# Side-chain substitutions in a minibinder against ribosomal protein bS6

The target is small ribosomal subunit protein bS6 from unclassified Ignavibacteriota.

Target sequence: MAERRRYETTLIINAALEDQEIDAVVSKVTKYIEDNGGEVENIKNAGRRRLAYPINKKYNGCYVHIQFLASSEFQTIYNKFLILEDTILRHLNLDLPDAMIEYRKQRDLEAGKVSTEKVEEKS

Starting binder sequence: QSYLEIALYELDSEEAVRLLRRLIARLERDPDFGSPAIRREYERAQTAANVAAFELEERREAQ

Co-folded model of the target and the binder:
């Protein structure tokens, strides 16, 4: 029986692409995950950044993080799929630990709590 | 649990960058550096270092 585990994929996408093209790459990846029995839980486009280590003579990349549920058996075909995508400069697939998920939930609640606090008056 | 998961999820970003830079330098000196296995480890370590460096930069900007 295939049990689903939670993963996080980091994509470093060619930053020379237009935003619409980057969105299309991300959609192609998320569709592939879902077509193969996975479930995408969160997508974060963290933006374009200079790379500390150049990739294929490119010095900038666009970082996208995808959190999803899938079986461990999916990882082999998923890695092959990502390798064949020329617009993806690098990918990193890691098990996303429950502790990290809980930490992110607490961080997000604290940020929301701060943003909803009343501001006692002006000056 | 791989060393990349430890570096990215368990260490702070400055420690992660330092550790991954040392790993990258060691892999570059490996006699088998051209082999597919060492090249794959090198590319994965560089990718993790790029992620860790980005997270460190983000945290410094938020503070």
């Amino acid at each position: 029986m295939a049990e689903r585990r939670r993963y996080e994929t980091t994509l470093i996408i060619n930053a020379a692409l237009e935003d619409q093209e980057i969105d299309a790459v991300v959609s192609k990846v998320t569709k592939y995950i879902e077509d193969n029995g996975g479930e995408v839980e969160n997508i974060k486009n963290a933006g374009r950044r200079r790379l500390a280590y150049p990739i294929n003579k490119k010095y900038n990349g666009c970082y996208v993080h995808i959190q999803f549920l899938a079986s461990s058996e999916f990882q082999t075909i998923y890695n092959k799929f990502l390798i064949l995508e020329d617009t993806i400069l690098r990918h990193l697939n890691l098990d996303l630990p429950d502790a990290m998920i809980e930490y992110r939930k607490q961080r997000d609640l604290e940020a929301g709590k701060v943003s909803t606090e009343k501001v006692e008056e002006k000056s | 649990q791989s060393y990349l998961e430890i570096a990215l999820y368990e260490l702070d970003s400055e420690e992660a960058v330092r550790l991954l830079r040392r790993l990258i330098a060691r892999l570059e000196r490996d006699p088998d550096f051209g082999s597919p296995a060492i090249r794959r480890e090198y590319e994965r370590a560089q990718t993790a270092a790029n992620v860790a460096a980005f997270e460190l930069e983000e945290r410094r900007e938020a503070q």

All structures and binding outcomes here are predictions from a computed interface, not measurements.

## Step 1: V51->I

What does V51->I, in the binder's third helix, do to the starting design?

Result: Predicted affinity is about the same, and the starting design remains the incumbent, the best design so far. Valine rests against target T10, while isoleucine also reaches target Y63 and L92. Elsewhere, binder E5 stops packing against target D95. The extra carbon appears to fit without a net benefit.

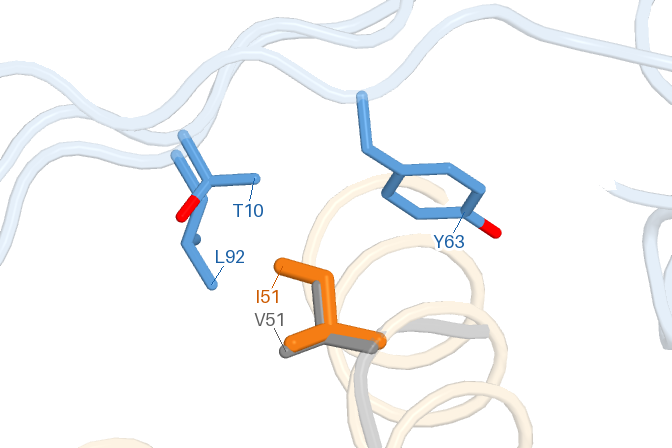
V51->I beside target T10, Y63 and L92, with the old side chain gray, the new one orange and target residues blue. Throughout, dashed lines are the polar contacts of just the one model drawn; the description keeps to bonds found in a majority of the models.

## Step 2: A48->P

How does the binder respond to A48->P in helix 3?

Result: It is predicted to bind far more weakly. Alanine only grazes target L92, yet the proline variant cannot be placed reliably on the target. Proline lacks the backbone NH that a helix uses for hydrogen bonding, so it probably distorts the helix bearing most of the interface.

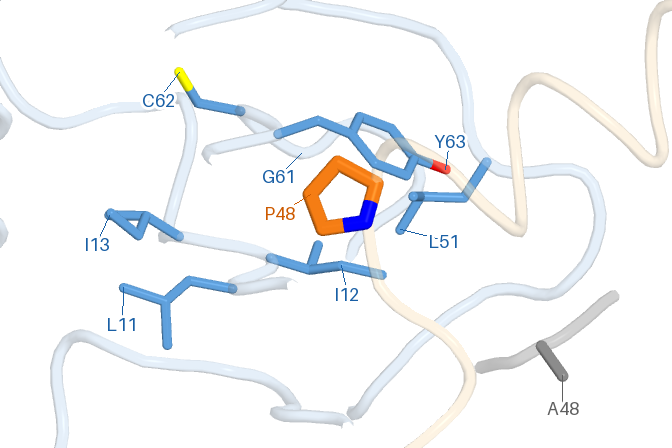
A48->P, overlaid on the earlier design's pose, near target I12, L51 and Y63.

## Step 3: A49->E

What follows when A49->E adds a negative charge to binder helix 3?

Result: Predicted affinity decreases. Alanine lies against target Y53, whereas the variant's binding position is too uncertain to assign contacts. A long, charged side chain may be a poor replacement for a methyl group beside this aromatic ring.

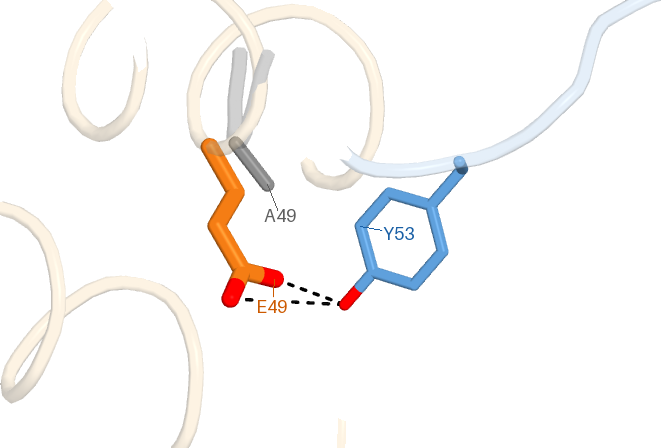
A49->E next to target Y53.

## Step 4: R44->M

R44->M removes a positive charge from binder helix 3. What is the effect?

Result: Predicted binding is essentially unchanged, and the incumbent stays. Arginine packs against target L92, which methionine hardly reaches, and binder E5 loses its packing with target D95. The arginine contact seems to contribute little.

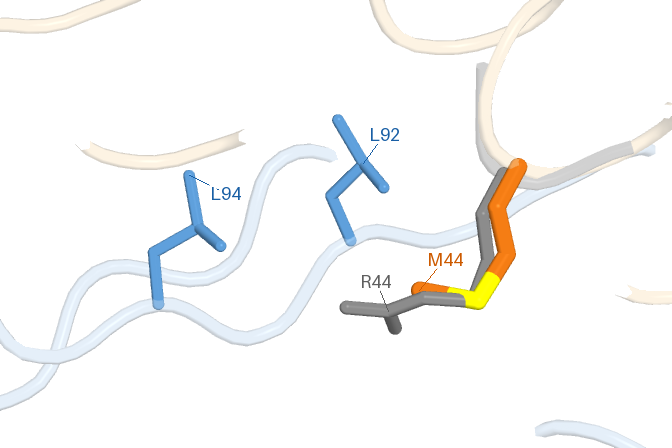
R44->M with target L92 and L94.

## Step 5: F54->V

What happens when F54->V replaces a ring on binder helix 3 with a small, branched side chain?

Result: The variant is predicted to bind more tightly and becomes the incumbent. Phenylalanine touches target A46, R49 and Y63, and valine keeps the latter two. Binder L8 now meets target L94, binder V51 replaces T47 against target L92, and binder Y9 moves its hydrogen bond from target E8 to the backbone of target D95. Binder E5 no longer packs against that aspartate. The smaller side chain may let the whole binder settle differently.

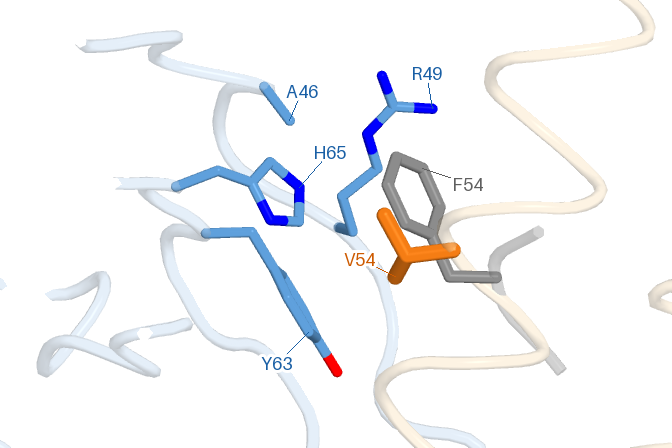
F54->V among target A46, R49, Y63 and H65.

## Step 6: I24->K

How does I24->K, in binder helix 2, compare with the incumbent?

Result: Predicted affinity decreases, so I24 stays. Both side chains touch target Y53, but binder N50 loses its backbone hydrogen bond to target Y63, and binder Y9 switches back from target D95 to E8. The ring of target Y53 plausibly favors a nonpolar neighbor over a charged one.

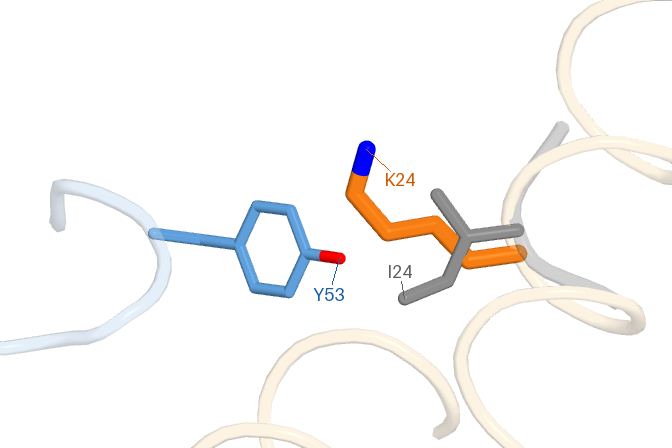
I24->K beside target Y53.

## Step 7: V51->L

What does the substitution V51->L do in binder helix 3?

Result: Predicted affinity falls sharply. Leucine keeps target T10 but exchanges target L92 for Y63. Among other shifts, binder L8 leaves target L94 and binder Y9 trades its bond to target D95 for one to E8, while binder E58 gains a salt bridge to target R49. Isoleucine is tolerated in the starting design, so shape probably matters here: it and valine both branch next to the backbone, while leucine branches farther out.

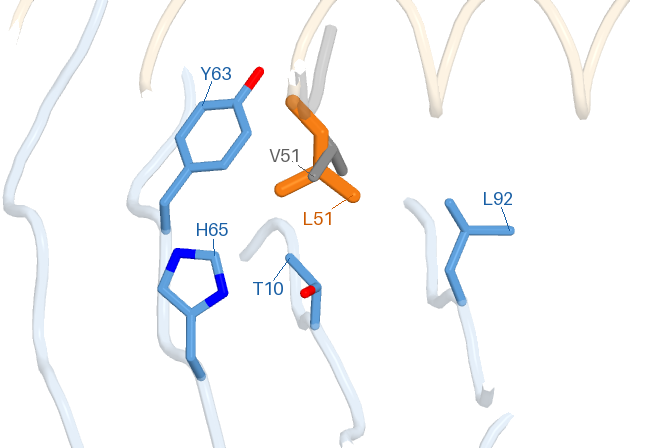
V51->L with target T10, Y63, H65 and L92.

## Step 8: A49->I

A49->I puts a larger nonpolar group on binder helix 3. How does it fare?

Result: The variant is predicted to bind more weakly. Isoleucine contacts target Y53 just as alanine does, so the contacts do not explain the decrease. Taken with glutamate, the result suggests that this position prefers a small residue.

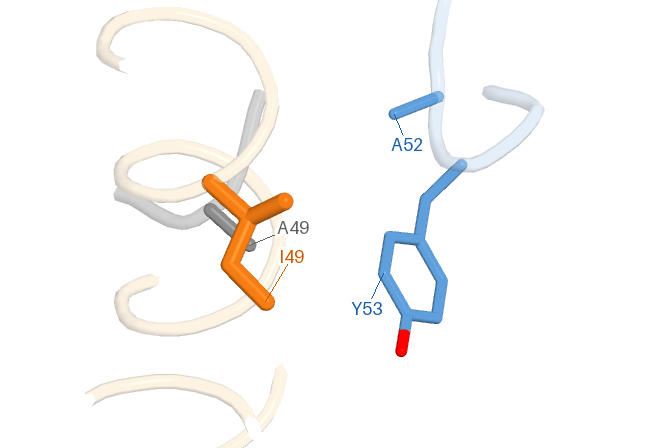
A49->I near target A52 and Y53.

## Step 9: N50->S

What comes of shortening a polar side chain on binder helix 3 with N50->S?

Result: Predicted affinity holds about level, and the incumbent keeps N50. Asparagine packs against target L51 and Y53 and hydrogen-bonds to the backbone of target A52 and Y53, while its own backbone bonds to target Y63. Serine retains the bond to A52 and packs against Y63. A compact polar group that reaches this target loop may be sufficient.

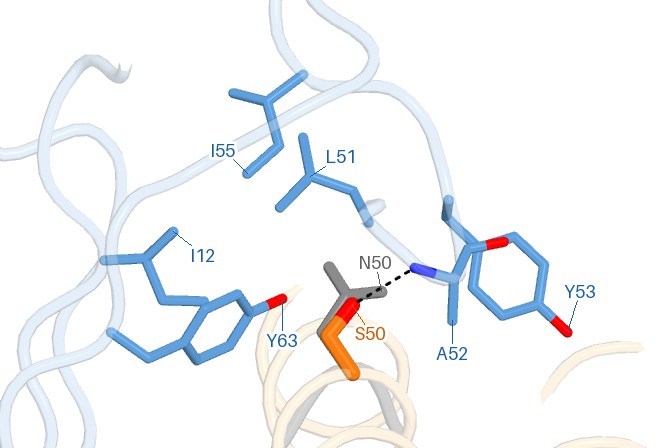
N50->S among target L51, A52, Y53 and Y63.

## Step 10: N50->R

How does the long, charged side chain of N50->R behave at the same binder position?

Result: Binding is predicted to be much weaker. Asparagine fits against the target loop from L51 to Y53, but no dependable arrangement of the complex emerges with arginine. It is probably too large for a site that accepts asparagine or serine.

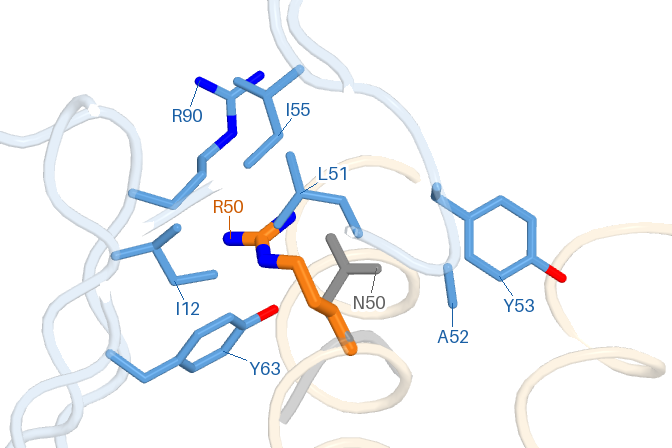
N50->R, overlaid on the earlier design's pose, near target L51, A52, Y53 and R90.

## Step 11: E55->Y

What is the effect of E55->Y, an exchange of an acid for an aromatic residue on binder helix 3?

Result: Predicted affinity increases, and Y55 joins V54 in the incumbent. Glutamate sits near the like charge of target E8. Tyrosine instead hydrogen-bonds to target E8 and T10 and leans against target H65. Elsewhere, binder D12 gains a salt bridge to target R107, and binder Y9 loses contacts with target L94 and D95. Both the relief of repulsion and the new contacts may contribute.

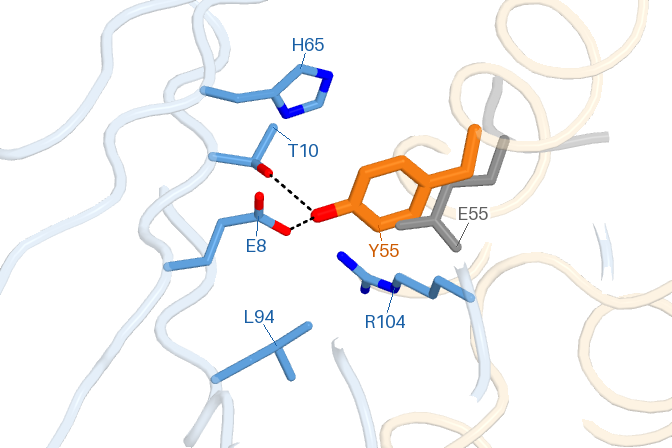
E55->Y beside target E8, T10 and H65.

## Step 12: E57->Y

How does the same exchange turn out two residues along the binder, as E57->Y?

Result: This variant is predicted to bind more weakly. Glutamate forms a salt bridge with target R49, which tyrosine merely brushes. Binder E43 also loses its packing and salt bridge with target R90. Losing these charge pairs is a likely cause.

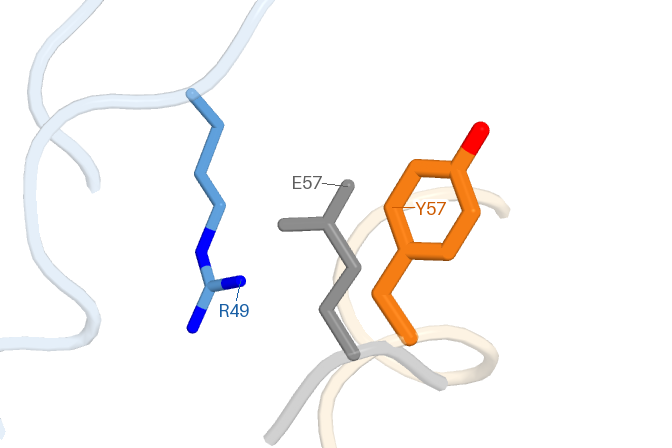
E57->Y next to target R49.

## Step 13: V54->Y

What happens when V54->Y places a phenol ring on binder helix 3?

Result: There is a large decrease in predicted affinity. Tyrosine keeps valine's contacts with target R49 and Y63 and adds target A46 and H65. However, binder E58 loses its hydrogen bond to H65, and binder D12 its salt bridge to target R107. Valine outperforms both aromatic residues tried here, suggesting that bulk disturbs the surrounding fit even as it touches more of the target.

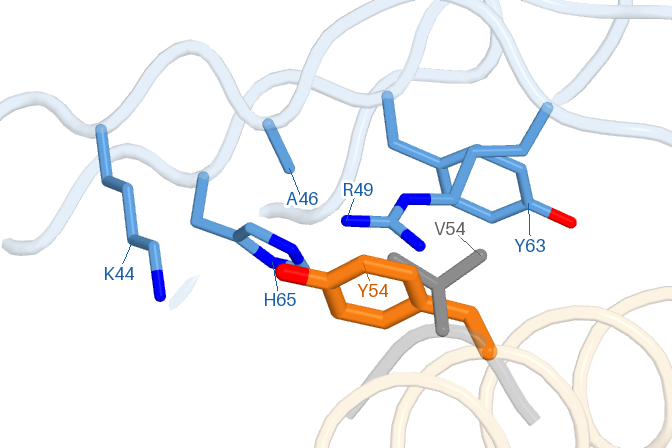
V54->Y among target A46, R49, Y63 and H65.

## Step 14: N50->I

N50->I makes this position on binder helix 3 nonpolar. What is the outcome?

Result: The variant is predicted to bind far more weakly. Isoleucine packs against target I12, Y53, I55 and Y63, but cannot make asparagine's hydrogen bonds to the backbone of target A52 and Y53. Since serine keeps the A52 bond and is tolerated, that backbone appears to need a polar partner.

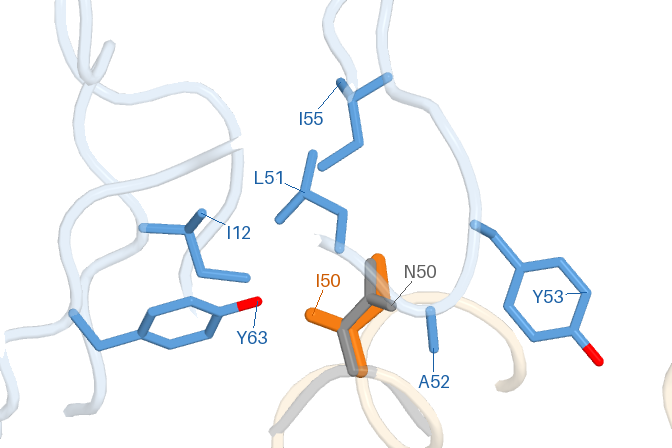
N50->I with target I12, A52, Y53, I55 and Y63.

## Step 15: E58->G

What does E58->G do toward the end of binder helix 3?

Result: Predicted affinity drops steeply. Glutamate makes a salt bridge with target K44, packs against target A46 and H65, and hydrogen-bonds to H65. Glycine holds no lasting contact, and binder E43 stops packing against target R90. Beyond these losses, glycine's flexibility may loosen the helix.

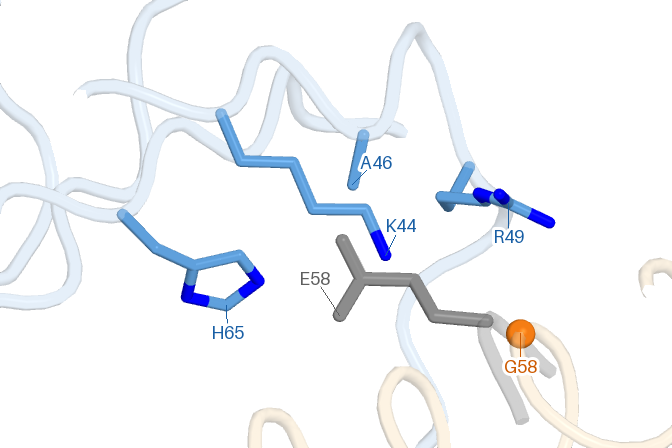
E58->G near target K44, A46 and H65.

## Step 16: E58->W

How does the binder fare with a large ring at that position, through E58->W?

Result: It is predicted to bind much more weakly, so E58 stays. Tryptophan lies against target K44, A46 and H65, but makes neither glutamate's salt bridge nor its hydrogen bond. Together with glycine, this points to polar interactions as the likely value of E58.

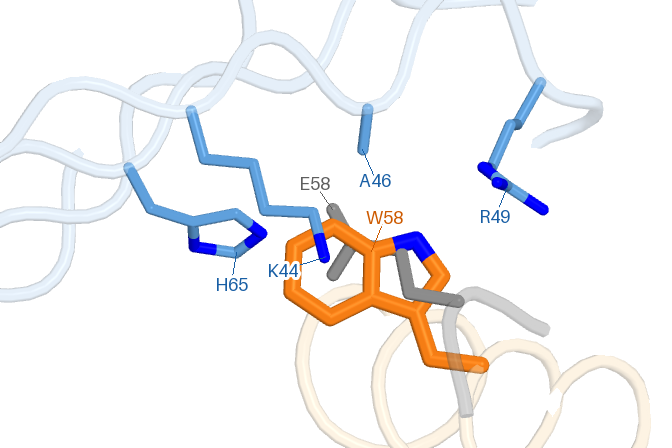
E58->W beside target K44, A46 and H65.

## Step 17: R59->E

What follows from reversing a charge on binder helix 3 with R59->E?

Result: The variant is predicted to bind more tightly, and the incumbent now carries V54, Y55 and E59. Arginine sits close to the positive charge of target R107, while glutamate only skims target Y103 and R107. Binder E5 regains contacts with target L94 and D95, although binder D12 loses its salt bridge to R107. With so little direct contact, the gain probably reflects the removal of repulsion.

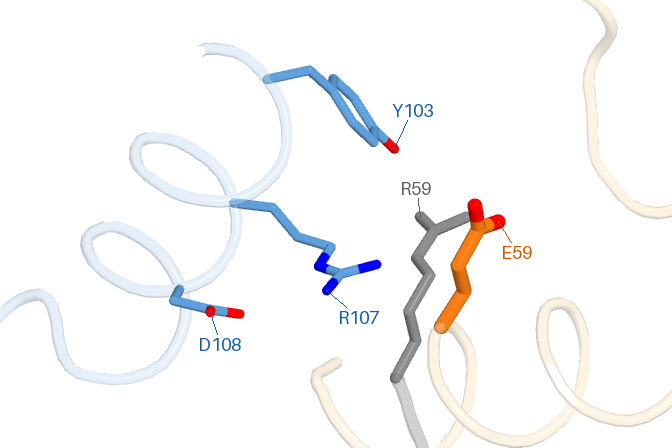
R59->E with target Y103, R107 and D108.

## Step 18: V51->Y

What is the effect of introducing a ring and a hydroxyl on binder helix 3 with V51->Y?

Result: Predicted affinity decreases greatly. Tyrosine preserves valine's packing with target T10 and L92, hydrogen-bonds to their backbones and reaches target I12. Meanwhile, binder E5 and L8 in helix 1 lose their packing with target D95 and L94, respectively. The L8 contact also disappears with leucine at position 51, so a mismatched shape here may shift helix 1 on the target.

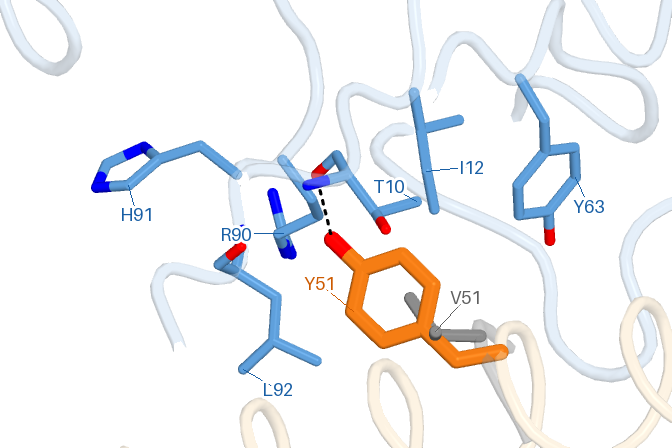
V51->Y among target T10, I12 and L92.

## Step 19: Y55->R

How does Y55->R, which adds a positive charge to binder helix 3, compare with the incumbent?

Result: It is predicted to bind more weakly, and Y55 is retained. In the incumbent, tyrosine hydrogen-bonds to target E8 and packs against target H65. Arginine forms a salt bridge with E8, but gives up H65 and approaches the like charge of target R104. Binder A62 also loses contact with target R107. With both charges nearby on the target, neutral tyrosine seems to suit this site better than either glutamate or arginine.

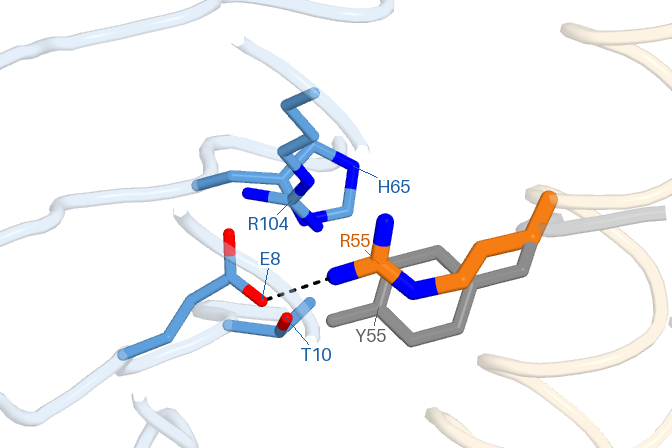
Y55->R near target E8, H65 and R104.

## The final design

The best design carries F54->V, E55->Y and R59->E. It is predicted to bind far more tightly than the starting design, and its interface is modelled with confidence.

Final binder sequence: QSYLEIALYELDSEEAVRLLRRLIARLERDPDFGSPAIRREYERAQTAANVAAVYLEEEREAQ

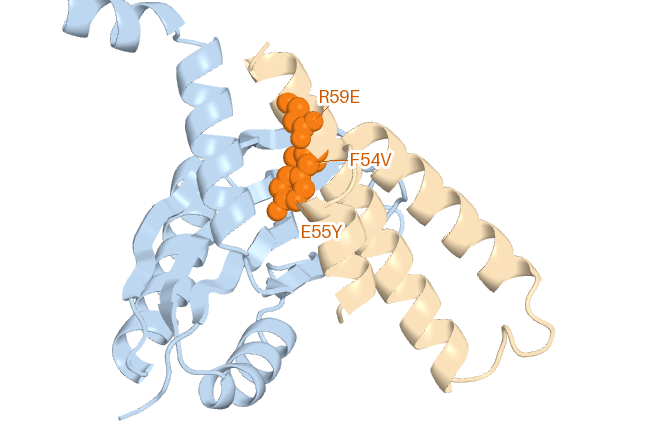
The final complex, with the target pale blue, the binder pale orange and the side chains changed by F54->V, E55->Y and R59->E as orange spheres.

## What this target wants from a binder

The predictions favor an interface carried by binder helix 3, supported by E5, L8 and Y9 of helix 1 around target L94. At its center, they favor compact side chains: asparagine or serine at binder position 50 to bond with the target backbone at A52, valine or isoleucine at 51 against target T10 and L92, and valine at 54 against target R49 and Y63. Beside target Y53, they prefer the binder's small A49 and nonpolar I24.

Farther along helix 3, the predictions favor matching the target's polar groups. Binder Y55 pairs with target E8 and H65, binder E57 with target R49, and binder E58 with target H65 and, in some models, K44. Glutamate at binder position 59 avoids a like charge beside target R107.

The changes to avoid in the binder are proline at 48, glycine or tryptophan at 58, larger residues at 49, arginine or isoleucine at 50, leucine or tyrosine at 51, and aromatic rings at 54 or 57. Lysine at 24 and the charged residues tried at 55 are also disfavored. Extra contact alone is a poor guide, since several substitutions that touch more of the target are predicted to bind far more weakly.